# Refining a minibinder against a DUF982 protein

The target is a DUF982 domain-containing protein from Rhizobiaceae. Its site is a largely helical surface with a hydrophobic patch beside an acidic loop.

Target sequence: MRQTAHFRPVGLASMGLGHYAVINSVWDAARTLLHEWPVDDGEDYFEAVKSCLDAIIGDLPPDEVRASFIRAAHEAGISVIEAAD

Starting 94-residue minibinder: MAYEYYLEFLEEAKKSGKLRLAGFVIYELAKFLDKSPEEDEKLRELKNYIEKFKDKYSASSESDFIRVAEENREEFDKLLDFAIDALKEYIKSR

Backbone model:
Amino acid sequence: MRQTAHFRPVGLASMGLGHYAVINSVWDAARTLLHEWPVDDGEDYFEAVKSCLDAIIGDLPPDEVRASFIRAAHEAGISVIEAAD
Amino acid sequence: MAYEYYLEFLEEAKKSGKLRLAGFVIYELAKFLDKSPEEDEKLRELKNYIEKFKDKYSASSESDFIRVAEENREEFDKLLDFAIDALKEYIKSR
């Protein structure tokens, strides 16, 4: 069973197909990038994928994954809703 | 173990048809293999296969590798399948 790190939630709107998602873990971010993402390239996209790997395999803080994930969403034209703390 | 996560990312990229993502992950795996002393014969074969692919197409950067993988889809698919099988075999032998 995979252990995953959590971070403050990120809301994704306009994911296509009428889908709305709330992402709050490194592994859920990875699954979204691998399965639900509208593009297959992009500098910020690959950075987000790498950050997920680095957090899962190594010690990259979950908040850095969250930041890179948000940048990848902006690059892909996905509306981001950040929850207040 | 790191290899389990590389395997999962490669399998998901293949399943979702994200060829450029698969190329990116193979390139990252190659960097990991370079940093990690590895005694396993199958993983050494994988490293050599990736290096041969890079050399054949003069892919010296990550972006070049991704482009070449996409341009040479059939050959890259063989490399991708080999990588998946090599990782599965290594993990199973543990």

Every structure and binding outcome here is computed, and none is measured. Each variant swaps binder residues in the current lead, the best design so far, and replaces it only if predicted to bind better.

## 1. Positions 5 and 9

Swap tyrosine 5 to tryptophan and phenylalanine 9 to leucine. Tyr5 touches target Arg2, Ile56 and Ile57, while Phe9 spans the hydrophobic patch. If you make these swaps, predicted binding goes down.

Leu9 loses target Trp27, Ala30 and Ile56. Trp5 covers these but leaves Ile57, suggesting that bulk nearby may not replace the original fit.

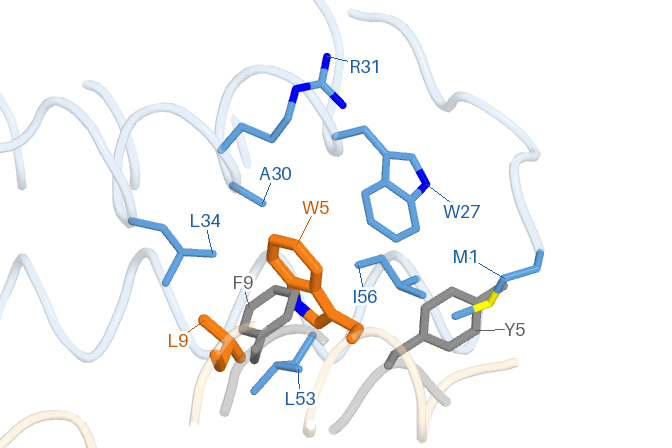
Phenylalanine 9 to leucine and tyrosine 5 to tryptophan near target Trp27, Leu34 and Ile56, with old side chains gray, new ones orange and target residues blue. These views use one predicted model apiece and draw its polar contacts as dashes; the discussion ignores those that don't recur across predictions.

## 2. Positions 2 and 6

Swap alanine 2 to proline and tyrosine 6 to tryptophan, both resting against target Ile57. The predicted status is affinity retained.

Both keep that contact, and Trp6 also reaches target Leu53, apparently adding little.

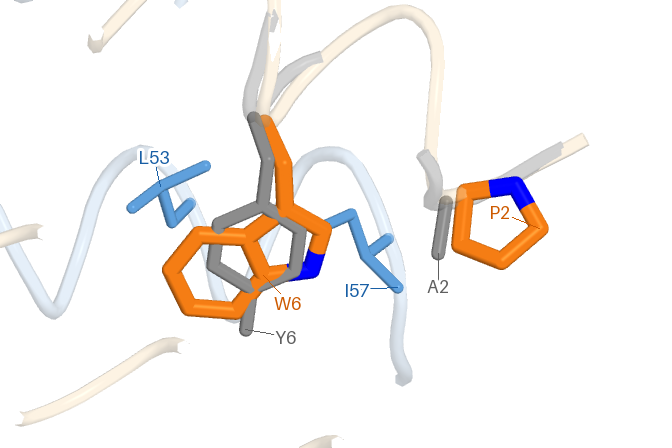
Tyrosine 6 to tryptophan and alanine 2 to proline near target Leu53 and Ile57.

## 3. Positions 19 and 66

Swap leucine 19 to isoleucine and isoleucine 66 to valine. Leu19's backbone hydrogen-bonds to target Asp40, and Ile66, in helix 4, meets target Phe46. This variant is predicted to be affinity-preserving.

Both interactions survive, probably because the swaps are conservative and position 19 binds through its backbone.

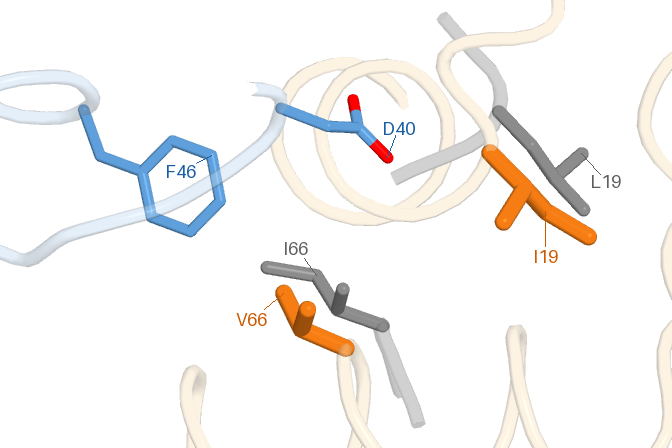
Leucine 19 to isoleucine and isoleucine 66 to valine near target Asp40 and Phe46.

## 4. Positions 8 and 31

Swap glutamate 8 to aspartate and lysine 31 to glutamine. Glu8 forms a salt bridge with target Arg2 and touches Trp27, while Lys31 grazes target Lys50. After these swaps, the binder is expected to lose affinity.

Neither replacement holds a contact, and binder Tyr5 and Phe9 lose some packing. That disturbance in helix 1 may matter more than the missing bridge.

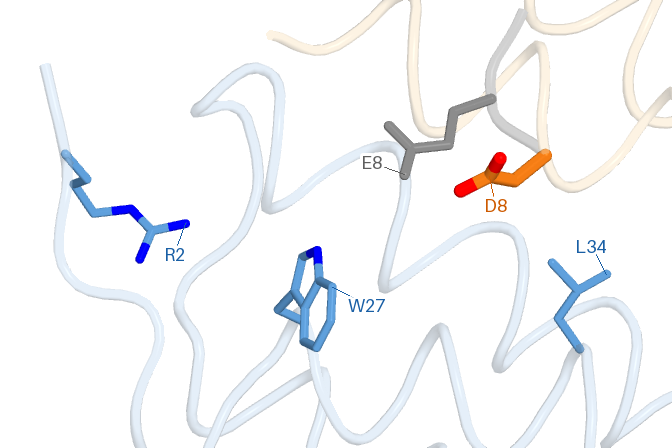
Glutamate 8 to aspartate near target Arg2 and Trp27.

## 5. Positions 2 and 21

Swap alanine 2 to arginine and leucine 21 to glutamine. Ala2 touches target Ile57, and Leu21, in helix 2, nestles against target Leu34, Tyr45 and Val49. Under these swaps, modelled binding is far worse.

Binder Arg2 keeps its predecessor's contact. Gln21 hydrogen-bonds to target Tyr45 but loses Val49, and binder Lys18 loses its bonds to the target loop. A polar amide likely suits this greasy spot poorly.

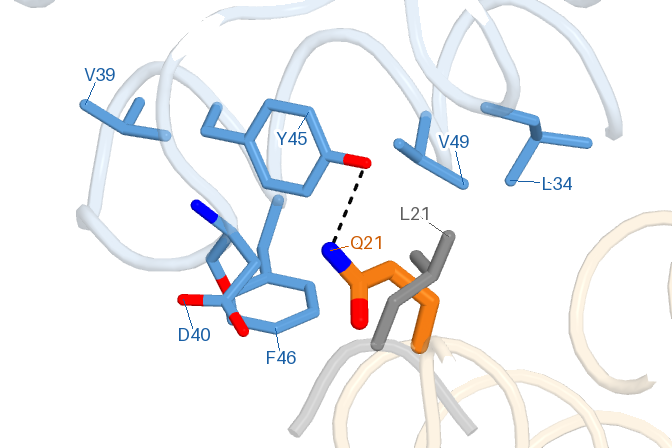
Leucine 21 to glutamine near target Leu34, Tyr45 and Val49.

## 6. Positions 18 and 62

Swap lysine 18 to arginine and glutamate 62 to arginine. Lys18, in a loop, hydrogen-bonds to the target backbone at Trp37 and Val39, while Glu62, in helix 4, has no stable partner. The binder bearing these swaps is predicted to stick better and becomes the current lead.

Arg18 adds bonds to the target backbone at Leu34 and His35, plausibly because its broad guanidinium group can reach several carbonyls. Arg62 forms a salt bridge with target Glu47. Either swap could supply the gain.

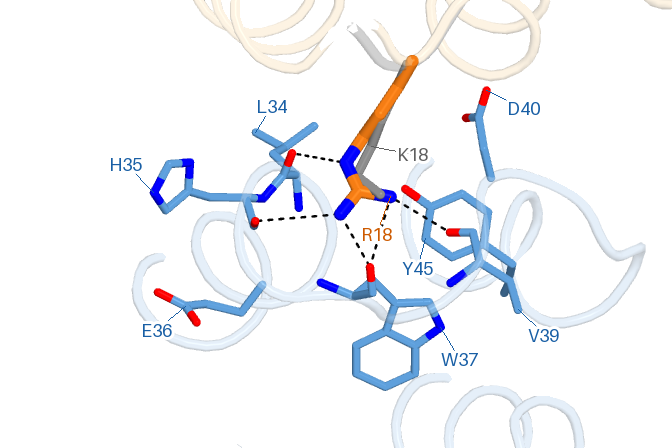
Lysine 18 to arginine near target Leu34, His35, Trp37 and Val39.

## 7. Positions 20 and 62

Swap arginine 20 to glutamate and arginine 62 to lysine. These arginines pair with target Asp41 and Glu47, respectively. If you make both swaps, computed binding goes down.

Glu20 faces a like charge in target Asp41, the start of binder helix 2 loses its backbone bonds to target Asp40, and Lys62 only brushes its partner. Charge repulsion probably contributes.

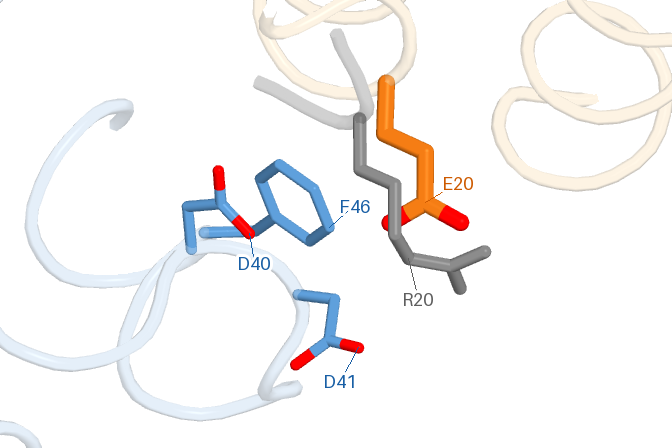
Arginine 20 to glutamate near target Asp40 and Asp41.

## 8. Positions 18 and 20

Swap arginine 18 to leucine and arginine 20 to lysine. Arg18 grips the target backbone, and Arg20 engages target Asp40 and Asp41. The predicted status is diminished affinity.

Lys20 keeps the salt bridge but loses the backbone bond to target Asp40. Leu18's side chain cannot donate hydrogen bonds, a likely source of the loss.

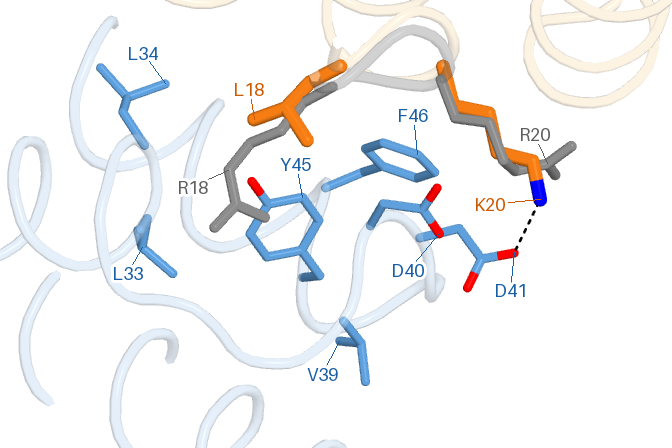
Arginine 18 to leucine and arginine 20 to lysine near target Leu34, Asp40 and Asp41.

## 9. Positions 8 and 18

Swap glutamate 8 to leucine and arginine 18 to isoleucine. Glu8 pairs with target Arg2, and Arg18 bonds to the target backbone. This variant is modelled as strongly affinity-lowering.

Leu8 touches only target Trp27, and Ile18 only target Asp40. Removing polar links at two separate places may explain the large drop.

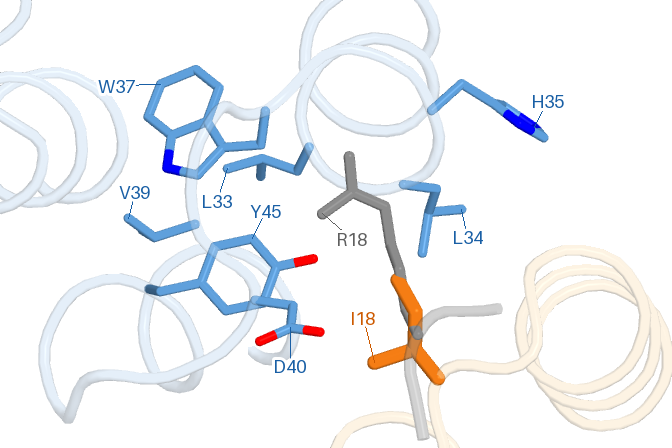
Arginine 18 to isoleucine near target Trp37, Val39 and Asp40.

## 10. Positions 5 and 21

Swap tyrosine 5 to lysine and leucine 21 to glycine. Tyr5 lies against target Trp27, Ile56 and Ile57, and Leu21 against target Leu34, Tyr45 and Val49. After these swaps, the binder shows a large loss in predicted affinity.

Lys5 gives up target Trp27, and Gly21 scarcely reaches target Leu34. Both probably leave hydrophobic surface poorly covered, and glycine may also loosen the helix.

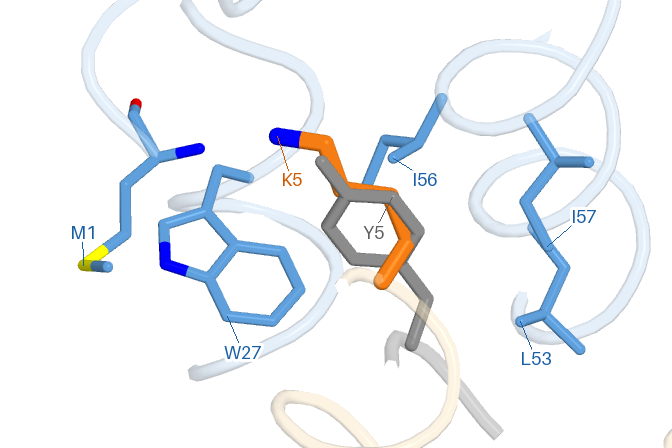
Tyrosine 5 to lysine near target Trp27, Ile56 and Ile57.

## 11. Positions 12 and 25

Swap glutamate 12 to alanine and valine 25 to leucine. Glu12, in helix 1, touches target Leu34, while Val25, in helix 2, makes no lasting contact. Under these swaps, predicted binding is better, and this variant becomes the current lead.

Ala12 keeps the contact, Leu25 grazes target Val49, and binder Phe9 gains target Ala30 and Cys52. Removing a charge beside the patch or adding hydrophobic bulk may improve the fit, but their effects cannot be separated.

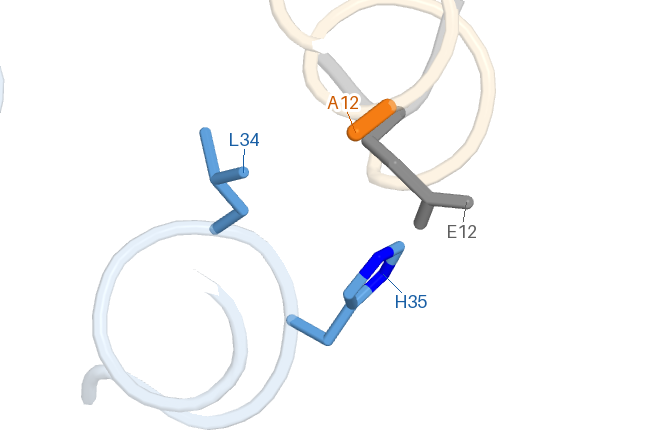
Glutamate 12 to alanine near target Leu34 and His35.

## 12. Positions 2 and 16

Swap alanine 2 to tryptophan and serine 16 to tyrosine. At opposite ends of helix 1, Ala2 touches target Ile57 and Ser16 bonds to target Leu34's backbone. The binder bearing these swaps is expected to stick less well.

Trp2 retains the contact, while Tyr16 trades the hydrogen bond for packing against target His35. Its hydroxyl probably sits too far out to replace serine's.

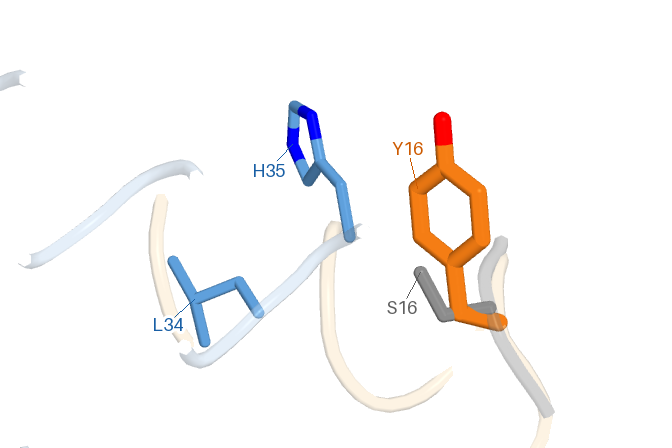
Serine 16 to tyrosine near target Leu34 and His35.

## 13. Positions 42 and 70

Swap lysine 42 to isoleucine in helix 3 and glutamate 70 to arginine in helix 4. Neither original residue steadily touches the target. If you make these swaps, predicted binding stays put.

The replacements also lack contacts, which likely explains the result.

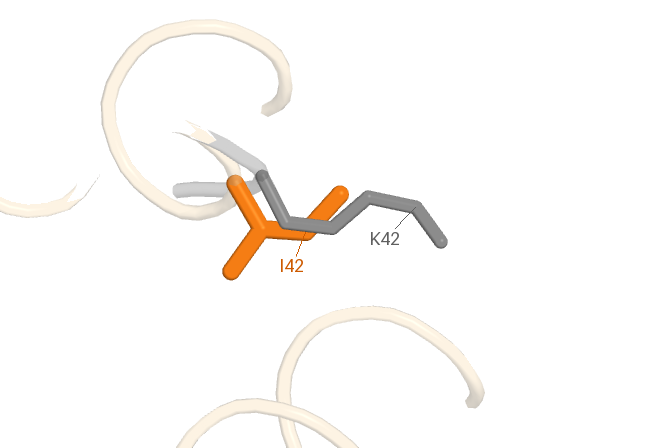
Lysine 42 to isoleucine, with no target residue near enough to draw.

## 14. Positions 18 and 25

Swap arginine 18 to isoleucine and leucine 25 to tryptophan. Arg18 bonds to the target backbone, and Leu25 skims target Val49. The predicted status is sharply diminished affinity.

The binder cannot be placed reliably, so contacts offer no explanation. Lost hydrogen bonds and crowding by tryptophan are both possible.

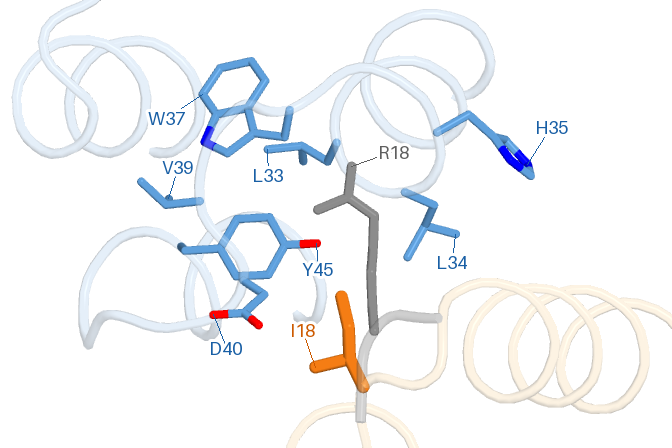
Arginine 18 to isoleucine, shown with target Leu34, Trp37 and Val39.

## 15. Positions 6 and 18

Swap tyrosine 6 to valine and arginine 18 to lysine. Tyr6 rests on target Leu53, and Arg18 bonds to the target backbone at Leu34, Trp37 and Val39. This variant is predicted to be affinity-lowering.

Val6 makes only glancing contacts, and Lys18 loses target Leu34. Positive charge alone may not replace arginine's reach, though the smaller valine could also be responsible.

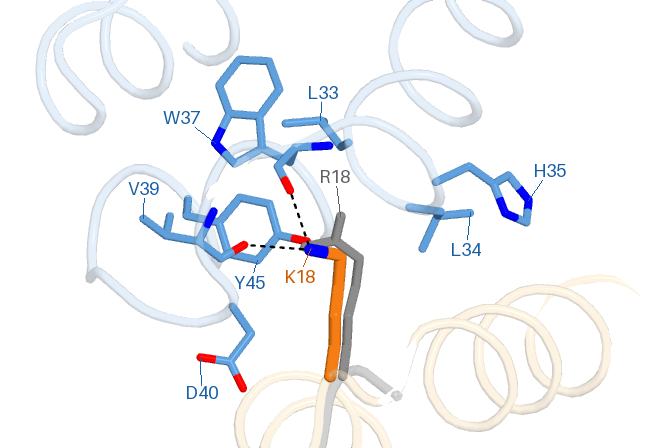
Arginine 18 to lysine near target Leu34, Trp37 and Val39.

## 16. Positions 12 and 19

Swap alanine 12 to lysine and leucine 19 to isoleucine. Ala12 touches target Leu34, and Leu19's backbone bonds to target Asp40. After these swaps, computed affinity is on par with the current lead.

Both contacts persist, and Lys12 adds target His35, suggesting that position 12 need not be small.

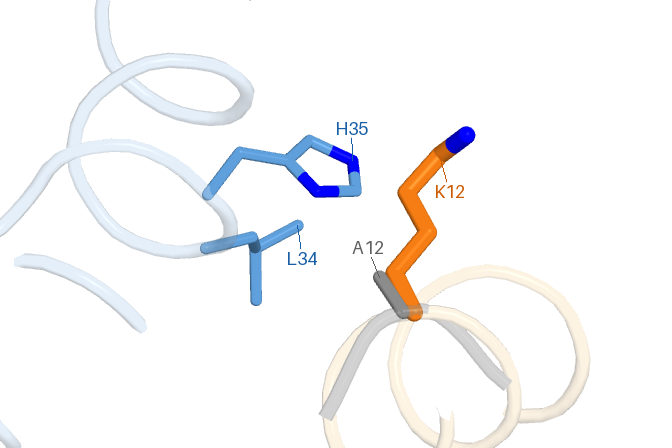
Alanine 12 to lysine near target Leu34 and His35.

## 17. Positions 8 and 19

Swap glutamate 8 to serine and leucine 19 to methionine. Glu8 engages target Arg2 and Trp27, and Leu19 bonds to target Asp40. Under these swaps, predicted binding is essentially unaffected.

Met19 keeps the backbone bond. Ser8 loses both partners, so the salt bridge appears dispensable in this lead.

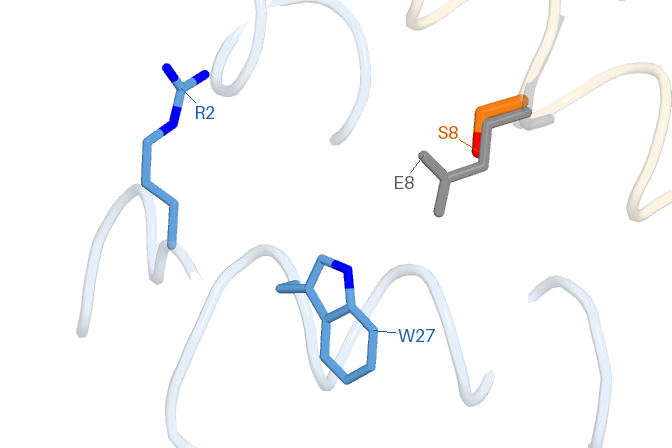
Glutamate 8 to serine near target Arg2 and Trp27.

## What this target wants

The best design is variant 11, predicted to bind far better than the start, with a confidently modelled interface. It carries glutamate 12 to alanine, lysine 18 to arginine, valine 25 to leucine and glutamate 62 to arginine.

Final sequence: MAYEYYLEFLEAAKKSGRLRLAGFLIYELAKFLDKSPEEDEKLRELKNYIEKFKDKYSASSRSDFIRVAEENREEFDKLLDFAIDALKEYIKSR

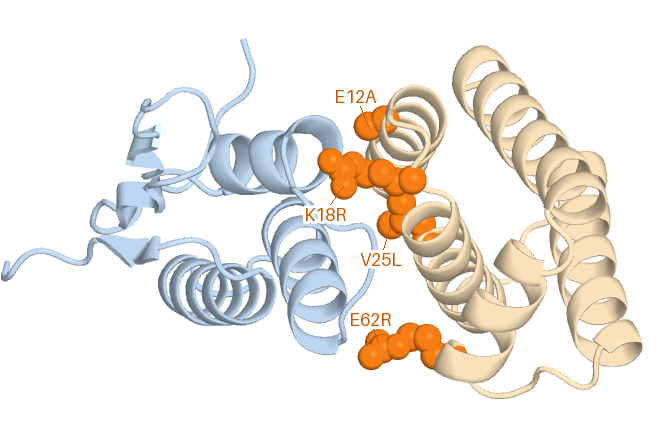
The final complex, with the target pale blue, the binder pale orange and side chains that differ from the start as orange spheres.

Because the swaps come in pairs, preferences at single positions are inferences. Over the hydrophobic patch, the predictions favor binder Tyr5, Phe9 and Leu21, supported by an aromatic residue at 6, leucine at 25 and alanine or lysine at 12. Around the target loop, they favor hydrogen-bond donors at binder Ser16 and Arg18, with the backbone of positions 19 to 21 facing target Asp40. They also favor binder Arg20 opposite target Asp41, and binder Arg62 near target Glu47 or, in the final model, Glu43.

Binder positions 19, 42, 66 and 70 tolerate the swaps tried. The predictions argue against a hydrophobic residue at 18, a negative charge at 20, a bulky ring at 16, and a polar or missing side chain at 21.